Tuning a nanobody against phosphopantetheine adenylyltransferase

The target is a bacterial phosphopantetheine adenylyltransferase: MKKRIAVYPGSFDPVTYGHLDIIRRGLEVFDELVIAVARNSEKKGLFSIPERIELLERLVDNKRVRIETFDGLLVDFVLSHGSRVILRGLRAVSDFEYEFMLAQTNRAMHDEVETMFMMTSVPYVYLSSTVVKEIATLGGPVETFVPPAVQDALKKKLSQN

The starting binder is a 123-residue nanobody: EVQLLESGGGEVQPGGSLRLSCAASGFTITGTSASWYRQAPGKQREWVSVIKRRGKTRYAESVKGRFTISRDNAKNTLYLQMSSLRAEDTAVYYCVRVSGNGYLILSRDNFYWGQGTLVTVKP

Predicted starting complex, target first:
């Protein structure tokens, strides 16, 4: 039987309970997940790529999960890892029209690659890394949104400013 | 500030050729992946072609062999050479710069769009 591998791309800046929920539920559907950490070079992330990977590795200690960064096209990365599936979470704050356009673009680039959407669990439908960072910057509580390791990382990162 | 300005659209007969240009400012075109998208009346925007940071190109099947994407580093300009044009190529063509290392992973904030240039292929 061939292993069913999905690639879960995102910024993870930082990882949240919403991301961890998608990873856990993704492993109920797929044999393996590859978490693909991407960055927006035009917007300064709060955490560096190595910091994001380190947090993910601490929080997702599972033999069925690999955590990587990549350069280039997502469809090429997916195929190079023996996968044909891009896994994306959909939330109330998701830009579905852009997600749809991106999914169609990736299929047009390589028709063997499919995008599958997973609806977030109800507690996380409004949760995003951007919201978490905003709340933390204002000194607000984030413990319902991110694990203690991420809470500590946010505290350290924001106190350095 | 990142700006993209398309030009070169117009009317053309079937089988004709056009060259679209996209002048970039606020960033260096060779440092990013850049794409062309198009939107025909009543349709969603669709991907046409990409040139990656290191120069490799890829094309939508509908335009492969007819369109060529390129760039001129000295002029900081992206091009789309279109030949063997058909009626179905009629659309507004957009130049798009994508930030980040995971092209087509991220949200609307990672896409910088030009205003578009109209290409009309007469019936």
């Amino acid at each position: 039987m061939k292993k069913r591998i999905a690639v879960y791309p995102g910024s993870f800046d930082p990882v949240t309970y919403g991301h961890l929920d998608i990873i856990r539920r993704g492993l109920e559907v797929f044999d393996e997940l590859v978490i693909a950490v991407a960055r927006n070079s035009e917007k300064k992330g709060l955490f560096s790529i190595p910091e994001r990977i380190e947090l993910l590795e601490r929080l997702v200690d599972n033999k069925r999960v690999r955590i990587e960064t990549f350069d280039g096209l997502l469809v090429d990365f997916v195929l190079s890892h023996g996968s044909r599936v891009i896994l994306r979470g959909l939330r109330a704050v998701s830009d579905f029209e852009y997600e749809f356009m991106l999914a169609q673009t990736n299929r047009a680039m390589h028709d063997e690659v499919e995008t599958m959407f997973m609806m977030t669990s109800v507690p996380y439908v409004y949760l995003s890394s951007t919201v978490v960072k905003e709340i933390a910057t204002l000194g607000g509580p984030v413990e319902t949104f991110v694990p203690p390791a991420v809470q500590d990382a946010l505290k350290k990162k924001l106190s350095q400013n | 500030e990142v700006q993209l300005l398309e030009s070169g659209g117009g009317e053309v007969q079937p089988g004709g050729s056009l060259r679209l240009s996209c002048a970039a400012s606020g960033f260096t075109i060779t440092g990013t992946s850049a794409s062309w998208y198009r939107q025909a009346p009543g349709k969603q925007r669709e991907w046409v072609s990409v040139i990656k940071r290191r120069g490799k190109t890829r094309y939508a099947e509908s335009v492969k062999g007819r369109f060529t994407i390129s760039r001129d580093n000295a002029k900081n300009t992206l091009y789309l050479q279109m030949s063997s044009l058909r009626a179905e190529d009629t659309a507004v063509y957009y130049c798009v710069r994508v930030s980040g290392n995971g092209y087509l992973i991220l949200s609307r904030d990672n896409f910088y769009w030009g205003q578009g240039t109209l290409v009309t292929v007469k019936p």

Residues are numbered sequentially along each chain, with no antibody scheme. Every structure and binding effect here is computed, not measured at the bench.

The site has a largely hydrophobic helical face, formed by target Y98, M101, L102, T105 and M109, which the nanobody covers with framework residues Y37, W47 and W113 and part of CDR3. CDR3 also reaches target P9 and the loops around N40 and G72. Acidic target residues E42, D71, D76 and D95 pair with basic side chains from CDR2 and CDR3. Each round mutates the baseline, the best design so far.

If G100->A, L106->V and R108->Q go ahead in round one, the starting design is predicted to remain the better binder. Binder R108 had paired with target D95 and lain against Y98, while binder L106 rested on target N40. Neither the neutral glutamine nor the shorter valine finds a steady partner, the alanine only grazes the surface, and the pose shifts.

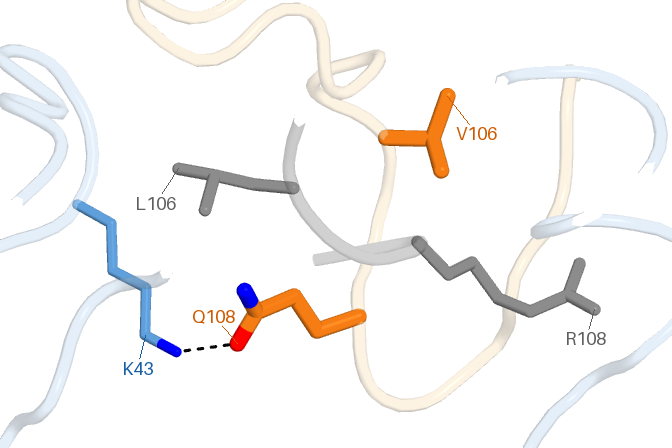
L106->V and R108->Q near target K43, with the old binder laid onto the new pose, old side chains gray, new ones orange and target residues blue. Here and below, any dashes link polar atoms that lie close in one sampled model; the text goes by what most predictions agree on, which may be fewer bonds.

When you put T32->Y, K52->G, S99->D and N101->P into the binder, predicted affinity rises, and this becomes the baseline. Binder Y32 reaches target E42 and hydrogen-bonds to it, where threonine had no steady contact. Proline gives up asparagine's hydrogen bonds but nestles against target A38, R39, F70 and D71, and binder G102 now bonds backbone to backbone with target G72. Binder D99 makes little contact. Together, the gains apparently outweigh the lost salt bridges from binder K52 to target D76 and binder R97 to target E42.

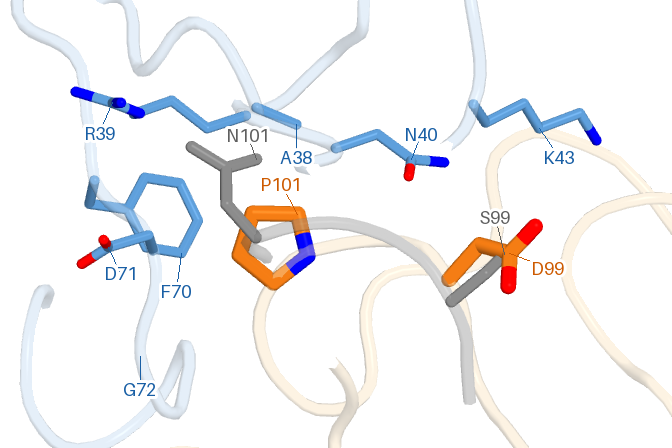
N101->P and S99->D among target A38, R39, N40, K43, F70 and D71.

Carrying R58->H, Y103->R and L106->W, the binder is expected to attach far less firmly. Binder Y103 had lain across target L73, L102, T105 and M109; in the shifted pose, arginine sits near target K43, where like charges probably repel. Histidine reduces the salt bridge with target D76 to a hydrogen bond, and tryptophan's new hold on target E99 does not compensate.

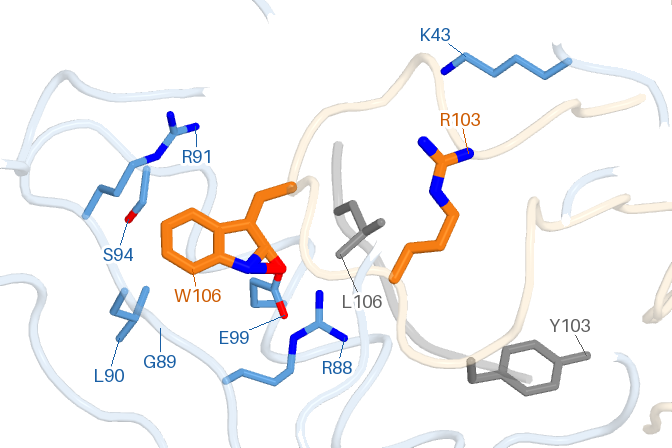
Y103->R and L106->W with target K43, R88 and E99, the old binder laid onto the new pose.

Grafting P101->N and L104->I onto the baseline leaves its modelled grip about the same, so neither is kept. Asparagine trades proline's packing for hydrogen bonds to the backbone of target R39 and F70, while isoleucine contacts target A38 and F70 instead of P9 and L74. It looks like an even exchange.

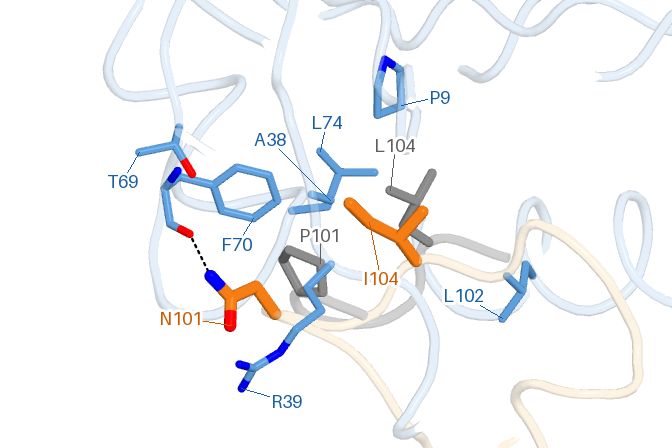
P101->N and L104->I beside target P9, A38, R39, F70 and L74.

If G102->E and I105->L go in, the baseline is predicted to be outperformed, and both are carried forward. Glutamate keeps the backbone bond to target G72 and adds a side chain that lies against L73. Leucine does what isoleucine did, touching target Y98, E99 and L102 while its backbone bonds to R88. Binder D99 also settles against target E42. The extra packing may explain the gain, though neither mutation is tested alone.

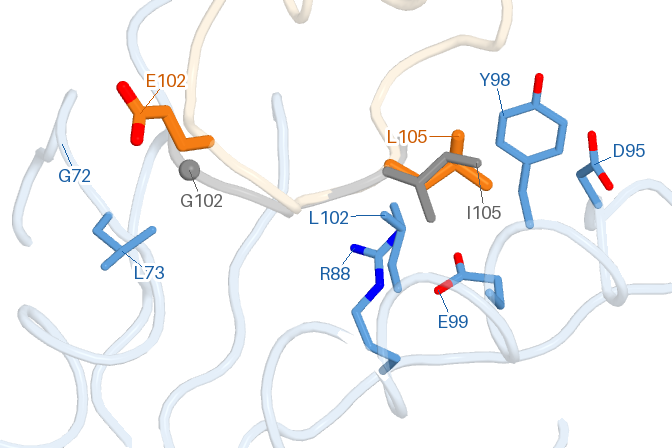
I105->L and G102->E with target G72, L73, R88, Y98, E99 and L102.

When you introduce P101->D, E102->R and D109->M, computed affinity falls steeply. The original residues contacted target A38, R39, F70, G72, L73 and K43. The variant cannot be placed reliably on the target, so there are no new contacts to explain the loss.

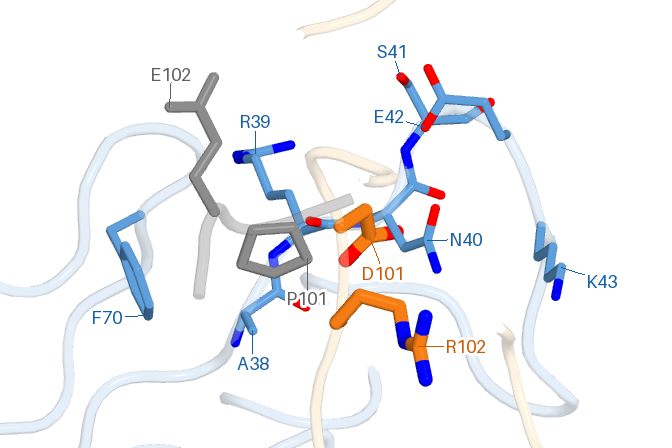
P101->D and E102->R laid onto the earlier design's pose, near target A38 through K43 and F70.

With Y32->T, P101->M, L104->G and L105->F, the binder is predicted to hold less firmly. Threonine nearly lets go of target E42, and glycine removes the leucine that lay against target P9, L74 and R88. Methionine and phenylalanine both gather around target P9, G10 and A38, the phenylalanine abandoning the helical face. The backbone bond to target G72 goes too, suggesting that the loop sits less well.

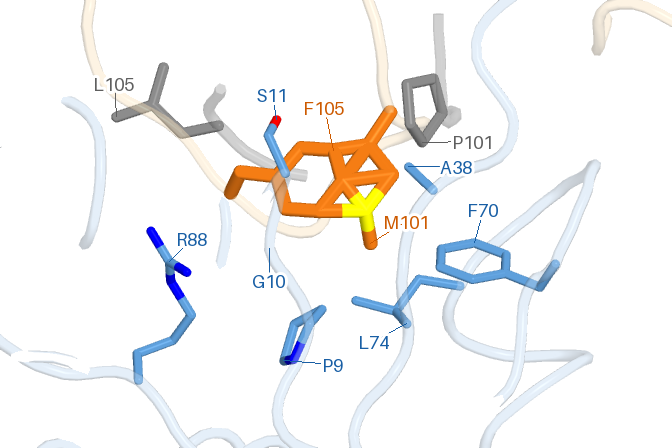
L105->F and P101->M around target P9, G10, A38, F70 and R88.

Adding S33->A and V98->F to the baseline greatly loosens its predicted grip. Neither position has a steady target contact before or after, yet the pose shifts, and binder E102 and Y103 lose their backbone bonds to target G72 and N106. Direct contacts cannot explain this; perhaps these positions support the loop's shape from within.

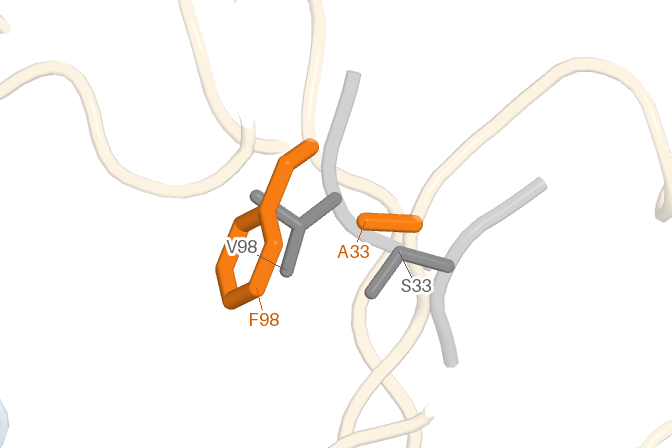
S33->A and V98->F, with no target residue close enough to draw.

If P101->L, L106->P and F111->L go ahead, the baseline is expected to stay much the better binder. Binder L101 keeps target A38 but loses R39 and F70, binder P106 leaves target G10, S11 and A38, and binder L111 loses target L102. Proline may also distort the neighbouring backbone, since binder L105 no longer bonds to target R88.

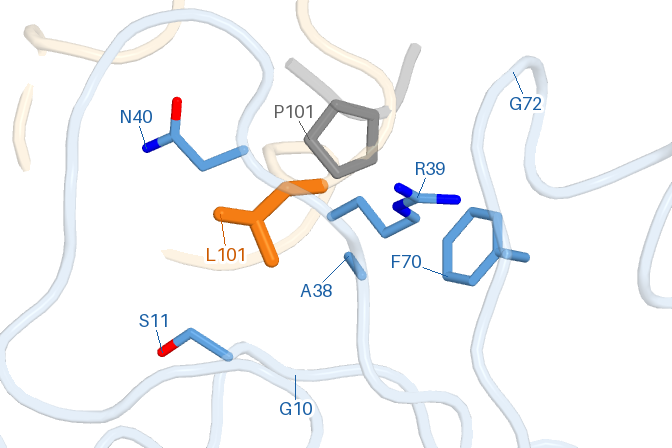
P101->L near target G10, S11, A38, R39 and F70.

When you put in R53->N, P101->R and Y103->R, predicted affinity drops sharply. Binder position 53 is peripheral either way, and binder R101 finds contacts along target A38 to N40. But binder R103 leaves the hydrophobic patch for a hydrogen bond to target S11, the pose moves, and binder E102 loses target G72 and L73. Arginine at 103 again accompanies a displaced binder.

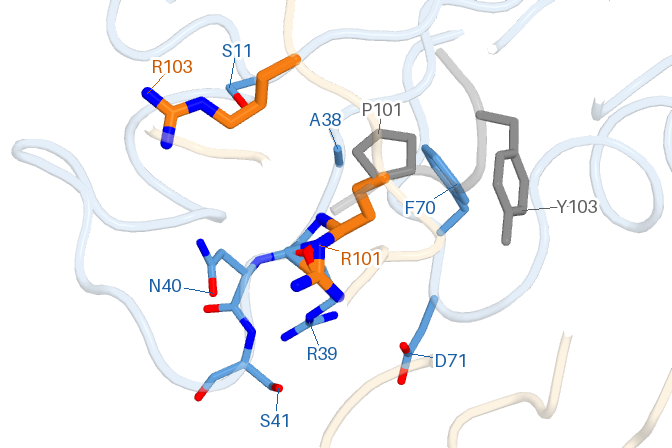
Y103->R and P101->R with target S11, A38, R39 and N40, the old binder laid onto the new pose.

Carrying D99->R, L104->F, L105->F and R108->K, the binder attaches less firmly in the model. Arginine loses aspartate's contact with target E42, and lysine keeps target Y98 without the salt bridges to D95 and E97. Both phenylalanines contact target A38, and binder position 105 gives up the helical face and its bond to target R88. Adjacent rings may be too bulky here.

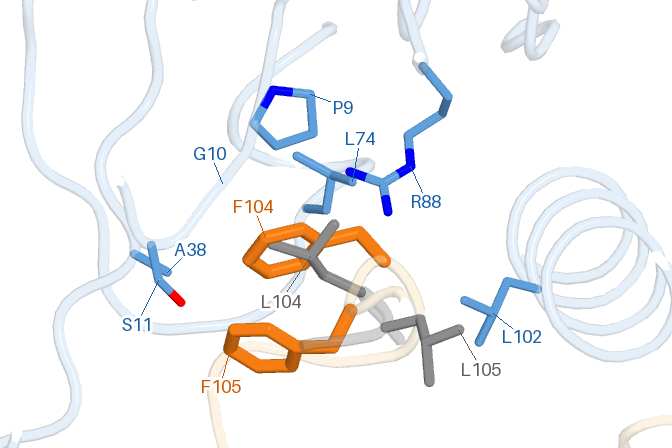
L104->F and L105->F among target P9, A38, L74, R88 and L102.

Grafting on G31->Y, D99->N, L104->V and D109->I weakens the computed grip severely. Tyrosine finds no steady partner, asparagine only brushes target E42, and binder position 109 loses its backbone bond to target K43. Valine still touches target P9 and L74 but no longer R88, and binder L105 loses target R88, Y98 and E99, so the disturbance seems to spread along the loop.

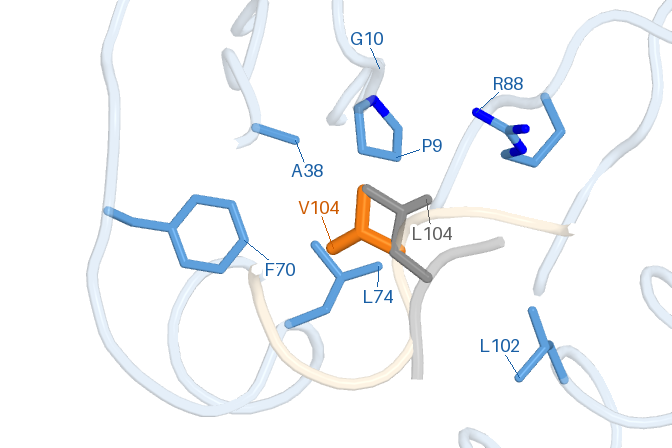
L104->V beside target P9, L74 and R88.

If V50->T, R53->Y, L105->P and R108->Y are made, the baseline is predicted to bind far better than the variant. Threonine keeps target M109, and binder Y53 gains a hydrogen bond to target D71. However, proline loses target Y98, and binder Y108, though still against target D95, cannot form salt bridges. Binder Y103 also slips off target L73 and L102. Lost charge pairing and thinner packing probably both contribute.

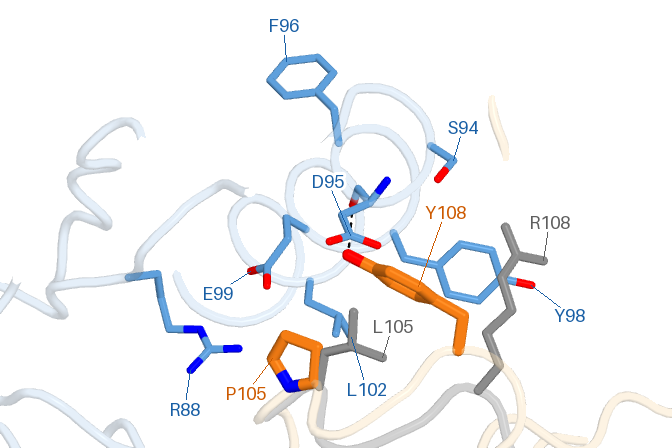
L105->P and R108->Y with target R88, D95, Y98, E99 and L102.

When you introduce E102->D, L104->I, L105->I and R108->P, modelled affinity falls. The isoleucines preserve most of the leucines' contacts, so the likelier causes are polar. Binder D102 loses the backbone bond to target G72, proline forfeits the salt bridges to target D95 and E97, and binder D109 releases target K43.

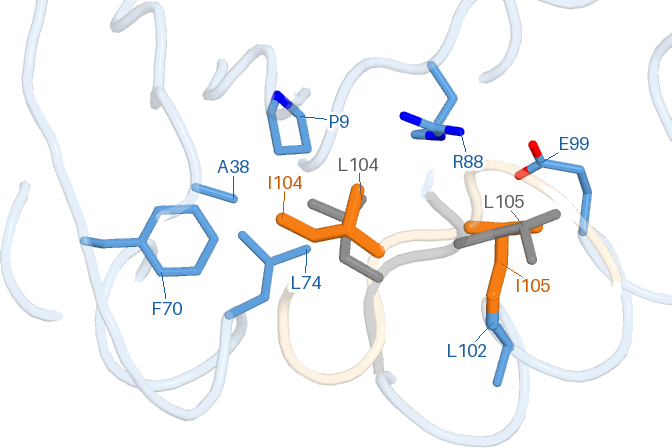
L104->I and L105->I among target P9, F70, L74, R88, E99 and L102.

Carrying Y103->G, L104->I and R108->K, the binder is expected to attach more firmly, and it becomes the baseline. Glycine sheds all of tyrosine's packing but keeps the backbone bond to target N106. Isoleucine holds target P9 and R88, lysine retains the salt bridge to target D95 though not E97, and binder P101 regains target D71. These contacts do not readily explain the gain; glycine's flexibility may let the loop seat better.

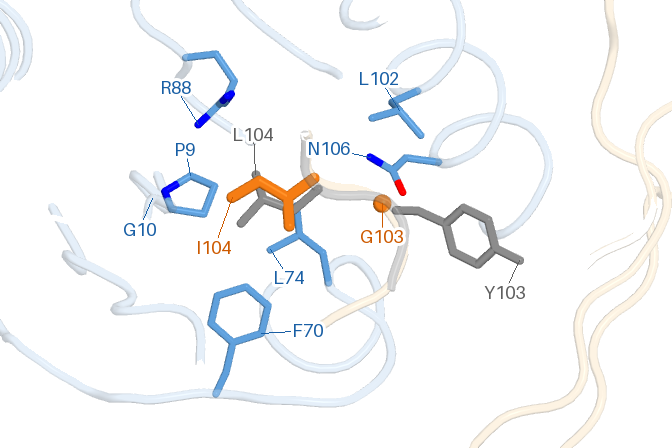
L104->I and Y103->G with target P9, L74, R88, L102 and N106.

Grafting R58->N and G103->A onto this baseline greatly loosens its predicted grip. Binder R58 had rested on target L73, paired with D76 and hydrogen-bonded to H110, all of which the short, neutral asparagine loses. Alanine keeps the bond to target N106, but neighbouring binder E102 loses a backbone bond to target L74. Losing arginine is the more obvious cause, although the added methyl may also matter.

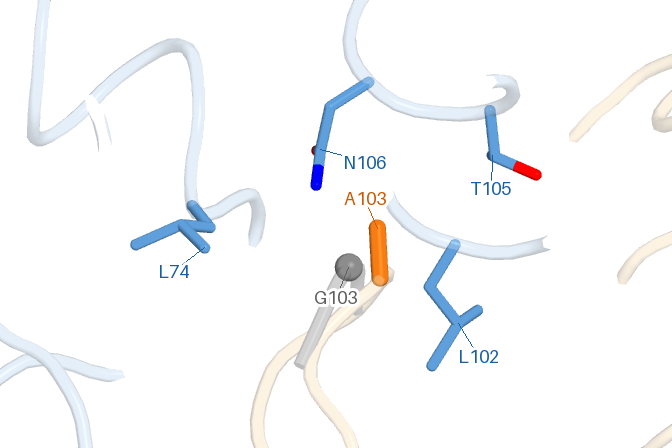
G103->A near target L74, L102, T105 and N106.

The best design overall carries T32->Y, K52->G, S99->D, N101->P, G102->E, Y103->G, L104->I, I105->L and R108->K, and is predicted to bind far better than the start: EVQLLESGGGEVQPGGSLRLSCAASGFTITGYSASWYRQAPGKQREWVSVIGRRGKTRYAESVKGRFTISRDNAKNTLYLQMSSLRAEDTAVYYCVRVDGPEGILLSKDNFYWGQGTLVTVKP

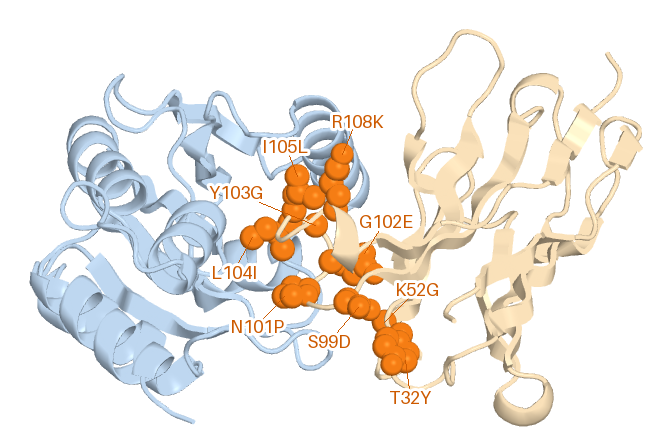
The final complex, with the target pale blue, the binder pale orange and side chains that differ from the start as orange spheres.

The predictions favor a CDR3 whose backbone is fastened to the target, with binder 102 bonded to target G72 and L74, binder 103 to target N106, and binder 105 to target R88. Every variant that loses its backbone link to target G72 is predicted to bind worse. Along that loop they favor proline at 101, though asparagine can serve, glutamate at 102, glycine at 103, and medium aliphatic side chains at 104 to 106. Around it, binder Y37, W47, F111 and W113 cover the helical face, while the target's acids are met by tyrosine at 32 for E42, arginine at 58 for D76, and a positive charge at 108 for D95.

Because mutations always come in groups, the warnings are inferences. The predictions disfavor removing the binder's charge at 58 or 108, arginine at 103, aromatic rings at 104 and 105, shrinking 104, proline at 105 or 106, and disturbing the pair at 33 and 98, which seems to matter without touching the target.